# Design review: a minibinder against A9BAB2

The binder covers a mostly helical surface of the protein with UniProt accession A9BAB2, where small hydrophobic patches lie among acidic and basic side chains. All structures and effects described here are computed, and none has been confirmed by experiment.

Target sequence: MRQRLTVSESKAIFHKEFPFVVPAVYRRLVDELIVELNLLKNQERFVADGVFAIGLTSIFLDFTKGYKPENQKGILLEAICKCTGFSASNLEQIALEAKKLANGLNTNEIKSLITDNNRDEKESTYKLINKNNHYSRIIAIGIYKLVDMQSNGFNKEEATENSYLDLVNNFGYTKERVEKDVNLYKSSLDKIEKALELIEMNIKDEKRRNKERVSRTKPGQ

Starting binder, 109 residues: SPEEKIRELEEAVQRYPDHAKAWRELGRTLQEMGDYQRAVDSFRQAISMNPEDVDAYKRMAESLRRMGQYWEAIEMYWRALEIAMTGDPELSYQIYRALEEAYSLYYEE

Predicted starting complex, target first:
């Protein structure tokens, strides 16, 4: 018996779990996550570990900063996860644990952490940070965000712009692939931020026209 | 023959360069011949004239995939899906299947 859900089956579950309208600007985010999570769920080497969890939760938060109403964001993440066989609360907990484990570590200490957690690759025990996990764009963002947290954000532009690339080979990936996927992420995030700015400009213009219309209908003189 | 059809379609697009359907048919015939780069170029012309041509986006994505340009194929499949999801559930299903394959190829590269 096949255990894998199709994208169509996952979307049916998603609509049951999220009985609200997804605004047009977010629909590709939702659909793309459902497709990618379905693919990853069925990969032999895939583990929903700490780096993956940081990546997924960070992508979601970054792309949904402007999401209204705010109280639906948690429900949206839960629905995306549930419809693809993941638990949002589990992933959030795993991301928190990975952040705590890496907290305050420099790049060399993170490399040692990866080595120590993967010393005996013949054991089948779950590991919070894995070498050679099935690659995805979500993992790439997880690596990027892991180093971003390390730098405290304010030093990022000078010393740490490419610092995440120093870890890529330790995870078993190529620098070229990870850098490409991080750059695609940044570009996609910029596009959605610009789209949200245009939506806000249209709302302000509509409010201004409404105020002008009300003022003109008052008996003046 | 396919070569003869290509010559006729090339003449048609030279004479009537705004003929979106002729560009699409040229792209389709080139794709069947395995000339994927020229197929992509033809589909791009068809799309520039009819940006709602789901078939042109889908076929352009298929040609891009065959050339190993997986991320570009993924982008064209998303464009096709954006248009198709307004009224064709079987086409939407086909495009989701194609997206799953394209992502798999992209990550295996």
């Amino acid at each position: 018996m096949r255990q894998r859900l199709t994208v169509s089956e996952s979307k049916a579950i998603f609509h049951k779990e999220f009985p609200f309208v997804v605004p047009a600007v977010y629909r590709r985010l939702v659909d793309e996550l459902i497709v990618e999570l379905n693919l990853l769920k069925n990969q032999e080497r895939f583990v929903a570990d700490g780096v993956f969890a940081i990546g997924l939760t960070s992508i979601f938060l970054d792309f949904t900063k402007g999401y209204k109403p705010e109280n639906q964001k948690g429900i949206l993440l839960e629905a995306i996860c549930k419809c693809t066989g993941f638990s949002a609360s589990n992933l959030e907990q795993i991301a928190l644990e990975a952040k705590k484990l890496a907290n305050g570590l420099n790049t060399n200490e993170i490399k040692s952490l990866i080595t120590d957690n993967n010393r005996d690759e013949k054991e089948s025990t779950y590991k919070l940070i894995n070498k050679n996990n099935h690659y995805s764009r979500i993992i790439a963002i997880g690596i990027y965000k892991l180093v971003d947290m390390q730098s405290n954000g304010f030093n990022k532009e000078e010393a740490t712009e490419n610092s995440y690339l120093d870890l890529v080979n330790n995870f078993g990936y190529t620098k070229e692939r990870v850098e490409k996927d991080v750059n695609l992420y940044k570009s996609s995030l910029d596009k959605i931020e610009k789209a949200l700015e245009l939506i806000e400009m249209n709302i302000k213009d509509e409010k201004r026209r409404n105020k002008e219309r009300v003022s003109r209908t008052k008996p003046g003189q | 023959s396919p070569e003869e059809k290509i010559r006729e379609l090339e003449e048609a697009v030279q004479r009537y360069p705004d003929h979106a359907k002729a560009w699409r048919e040229l792209g389709r015939t080139l794709q069947e011949m395995g000339d994927y780069q020229r197929a992509v170029d033809s589909f791009r012309q068809a799309i520039s004239m009819n940006p709602e041509d789901v078939d042109a986006y889908k076929r352009m994505a298929e040609s891009l995939r065959r050339m190993g340009q997986y991320w570009e194929a993924i982008e064209m499949y998303w464009r096709a899906l954006e248009i198709a999801m307004t009224g064709d559930p079987e086409l939407s299903y086909q495009i989701y299947r194609a997206l799953e394959e394209a992502y798999s190829l992209y990550y295996e590269e």

The binder engages mainly through helices 5 and 6. On helix 5, W71 lies against target R137 and L184, E75 pairs with target R28, and W78 covers target R28, D31 and E32. On helix 6, Y96, Y103, Y106 and Y107 all form hydrogen bonds with the target. Each mutant is built on and compared with the baseline, the best design up to that point.

## W78R

With W78R on the binder, predicted affinity decreases relative to the baseline. Tryptophan spreads its ring over target R28, D31 and E32, whereas arginine, in a different binding pose, meets target V7, V35 and L39 and hydrogen-bonds to N38. A flexible, charged chain probably cannot replace the broad ring. W78 stays.

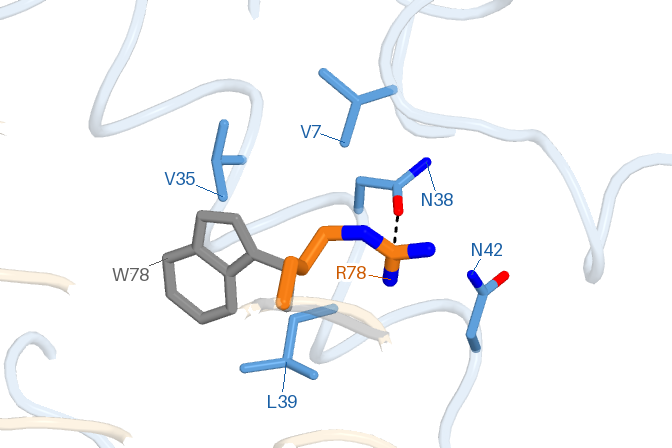
W78R with the old binder laid onto the new pose, showing the old side chain in gray, the new one in orange, and target V7, V35, N38, L39 and N42 in blue. Each close-up shows one of several predicted models, with close polar atoms joined by dashes; the discussion ignores those that don't recur across predictions.

## Y93E

The model suggests that Y93E leaves affinity far higher than before. On helix 6, tyrosine only grazes target S8, while glutamate hydrogen-bonds to it, plausibly because a carboxylate is a good acceptor for the serine hydroxyl. Elsewhere, binder S104 settles against target L39 and binder Y106 against target D181, although binder Y96 loses its hydrogen bond to target D31. Y93E enters the baseline.

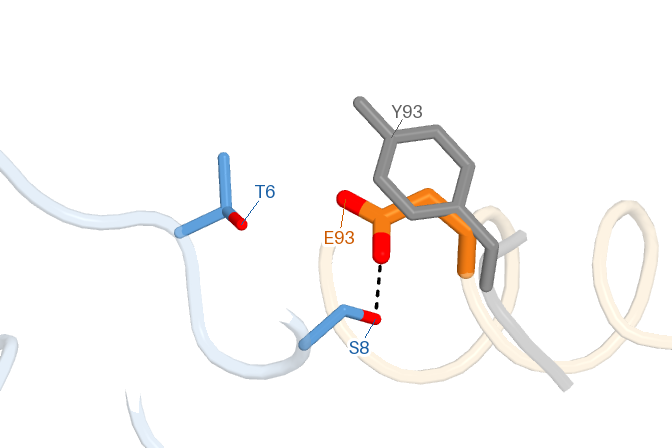
Y93E beside target T6 and S8.

## S104E/Y107D

For S104E/Y107D, the model expects binding to hold roughly level. In the baseline, binder S104 touches target L39, and binder Y107 nestles among target L39, Y135, S136 and R137, hydrogen-bonding to E36 and the R137 backbone.

The mutant docks differently. Its E104 forms a salt bridge with target R4, while D107 contacts target Q43 and makes backbone-mediated hydrogen bonds with E44 and H134. These polar contacts may offset the lost ring. Neither edit is kept.

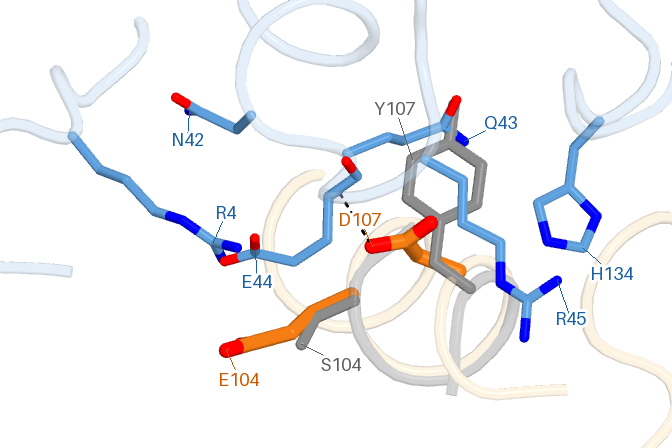
S104E/Y107D near target R4, Q43, E44 and H134, with the old binder overlaid on the new pose.

## M85W/S104R

M85W/S104R increases predicted affinity over the baseline. On helix 5, M85 only brushes target K11 and D31, whereas the larger tryptophan rests against target R27, a common pairing of ring and arginine. On helix 6, R104 retains the contact with target L39 but brings positive charge close to target R4. Binder Y96 also regains its hydrogen bond to target D31. The gain cannot be assigned to either edit alone, and both are carried forward.

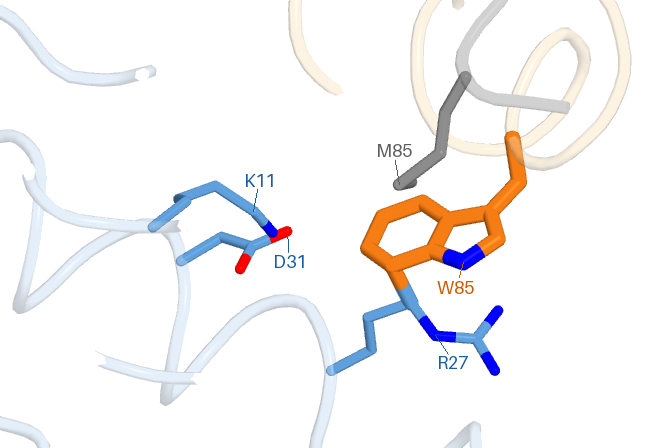
M85W beside target K11, R27 and D31.

## T86Q

The model suggests that T86Q leaves affinity about where it was. Neither threonine nor glutamine keeps a lasting contact with the target from this helix 5 position. Binder Y106 gains packing against target R177, while binder Y96 loses its hydrogen bond to target K11. The baseline is unchanged.

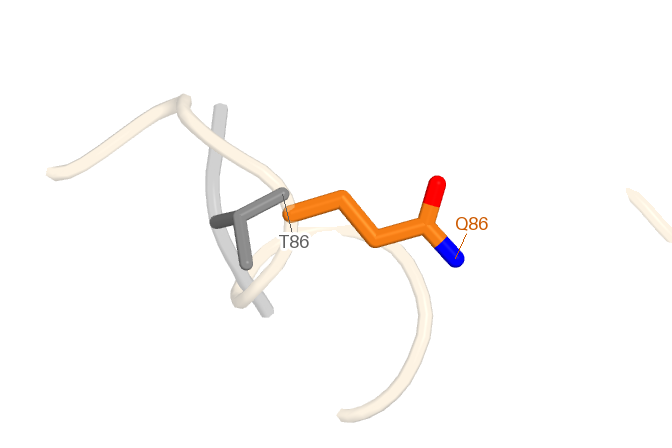
T86Q, with no target residue near enough to draw.

## T86M

For T86M, binding is expected to stay about the same. Like threonine, methionine finds no consistent partner on the target, so its hydrophobic chain presumably has nothing to cover. The edit is set aside.

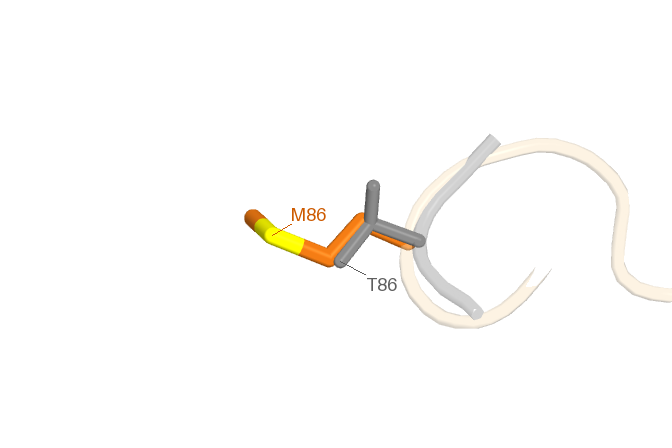
T86M, with no target residue within drawing range.

## W78E

With W78E, predicted affinity drops far below the baseline. Tryptophan lies across target R28, D31, E32 and V35, but the glutamate mutant cannot be placed reliably. Removing the ring and putting negative charge near target D31 and E32 are both plausible causes. Since arginine also fares poorly, ring loss is the more general explanation. W78 is retained.

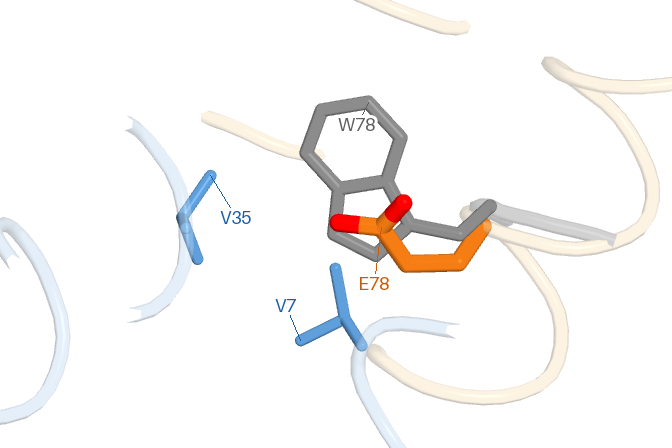
W78E with target V7 and V35, the old binder superimposed on the new pose.

## R104S/Y106H

The model suggests that R104S/Y106H leaves affinity far lower than before. Serine scarcely reaches target L39, which arginine packs against. Histidine preserves the hydrogen bonds of Y106 to target R177 and D181 but loses its packing against R137 and D181. Both smaller side chains cover less of the target, which may explain the loss, though their shares are unknown. Neither edit is adopted.

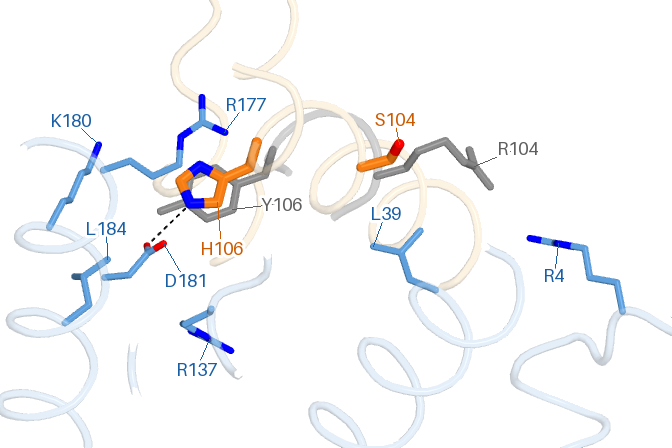
R104S/Y106H among target R4, L39, R137, R177 and D181.

## E100R/R104S

For E100R/R104S, the model expects binding to fall sharply. In the baseline, E100 on helix 6 forms a salt bridge with target R4 and touches V7, while binder R104 leans on target L39. The mutant's placement is too uncertain to read contacts from. Reversing the charge opposite R4 is a likely liability, but R104S also appears in the preceding mutant and may contribute to both losses. The baseline stands.

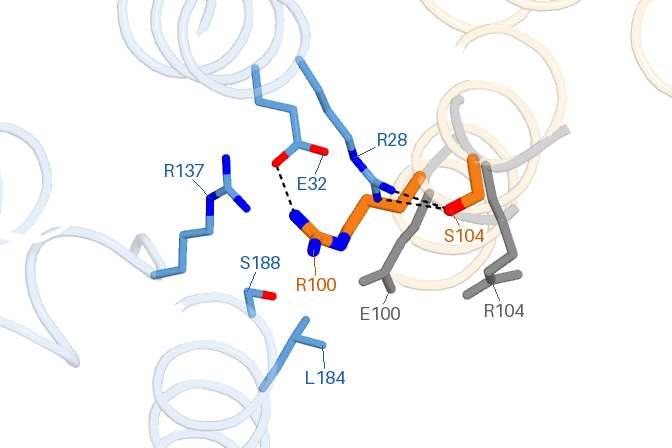
E100R/R104S with target R28, E32, R137, L184 and S188, the old binder laid onto the new pose.

## T86E

T86E raises predicted affinity relative to the baseline. Neither the old nor the new side chain holds a stable contact with the target, so the contacts do not explain the gain. T86E is carried forward.

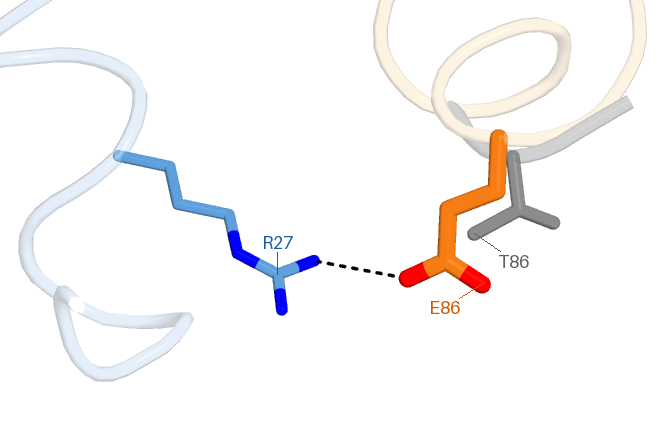
T86E shown with target R27.

## E93Q

The model suggests that E93Q leaves affinity slightly lower than before. The hydrogen bond to target S8 fades to a glancing contact, and binder W85 comes away from target R27. Glutamine is close to glutamate in size, which points to the carboxylate as the useful feature. E93 stays.

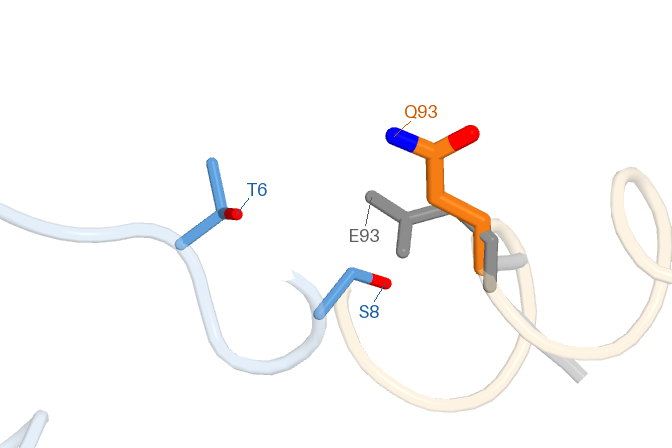
E93Q beside target T6 and S8.

## E86R

For E86R, the model expects binding to hold about steady. Neither residue engages the target persistently, but the binder shifts. Binder W71 moves from target L184 to Y135 and R177, and binder E72 gains a salt bridge with target R177, while binder E75 and W78 both lose target R28. Because opposite charges fare alike, simple charge attraction is a poor explanation for the T86E result. The baseline keeps E86.

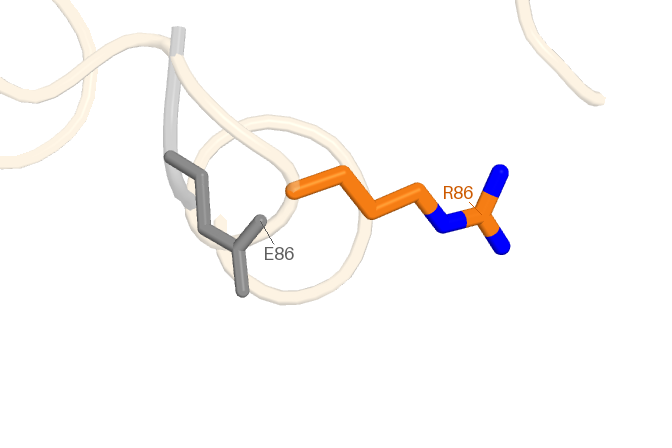
E86R with the old binder overlaid on the new pose and no target residue close enough to draw.

## E82W/Y107M

With E82W/Y107M, predicted affinity decreases greatly from the baseline. On helix 5, E82 has no regular target partner, but in the mutant's altered pose W82 covers target R28, D31, E32 and V35, the area where binder W78 otherwise sits. M107 touches target Q43 and H134 and lacks the tyrosine's hydrogen bonds to target E36 and R137. Competition between the tryptophans, loss of the tyrosine, or both could be responsible. Neither edit is kept.

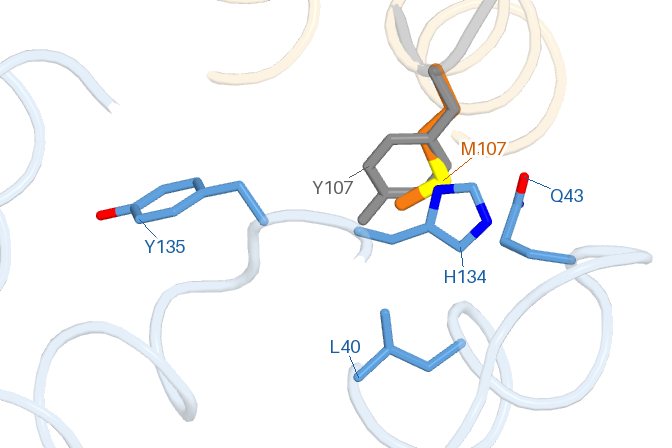
Y107M near target L40, Q43, H134 and Y135, with the old binder superimposed on the new pose.

## W78F

The model suggests that W78F leaves affinity roughly unchanged. The binder docks differently, with phenylalanine against target E36, L39 and R137 instead of the tryptophan's R28, D31 and E32. An aromatic ring seems to suit this position better than either charge, although the smaller ring does not preserve the pose. W78 remains.

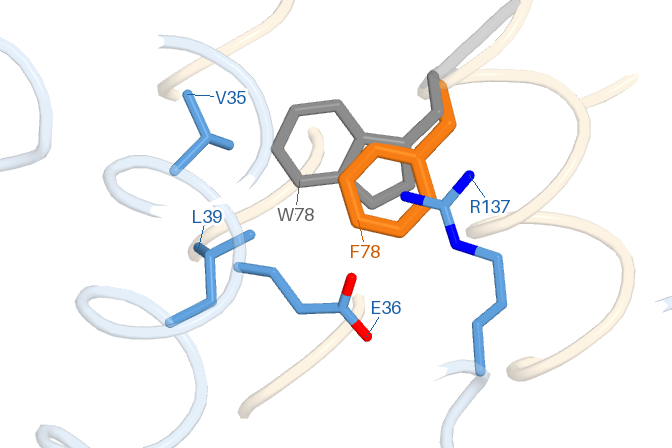
W78F against target V35, E36, L39 and R137, with the old binder laid onto the new pose.

## M85W/T86E/Y93E/S104R

The best design overall carries M85W/T86E/Y93E/S104R. Its predicted binding is far stronger than that of the start, and its interface is modelled with confidence.

Final binder: SPEEKIRELEEAVQRYPDHAKAWRELGRTLQEMGDYQRAVDSFRQAISMNPEDVDAYKRMAESLRRMGQYWEAIEMYWRALEIAWEGDPELSEQIYRALEEAYRLYYEE

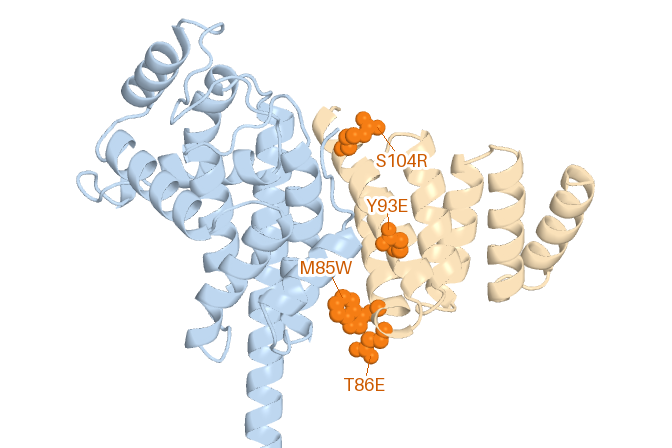
The whole final complex, with the target in pale blue, the binder in pale orange and the side chains that differ from the start as orange spheres.

## What the predictions favor

The predictions favor aromatic side chains along binder helices 5 and 6. On helix 5, W71 covers target L184, W78 covers target R28, D31 and E32, and W85 covers target R27 and D31. On helix 6, tyrosines combine packing with hydrogen bonds: Y96 to target K11 and D31, Y103 to target E32, Y106 to target D181, and Y107 to target E36 and R137.

Glutamates complete the interface, with binder E93 facing target S8, E100 facing target R4, and E75 facing target R28. Single edits support a ring at binder position 78 and glutamate at 93, while the other assignments rest on modelled contacts or paired edits. Glutamate is also favored over threonine at 86, for no clear structural reason, and arginine does about as well.

The predictions argue against either charge at binder position 78. They also disfavor shortening R104, which rests on target L39, together with Y106H or E100R, and adding tryptophan at 82 together with Y107M.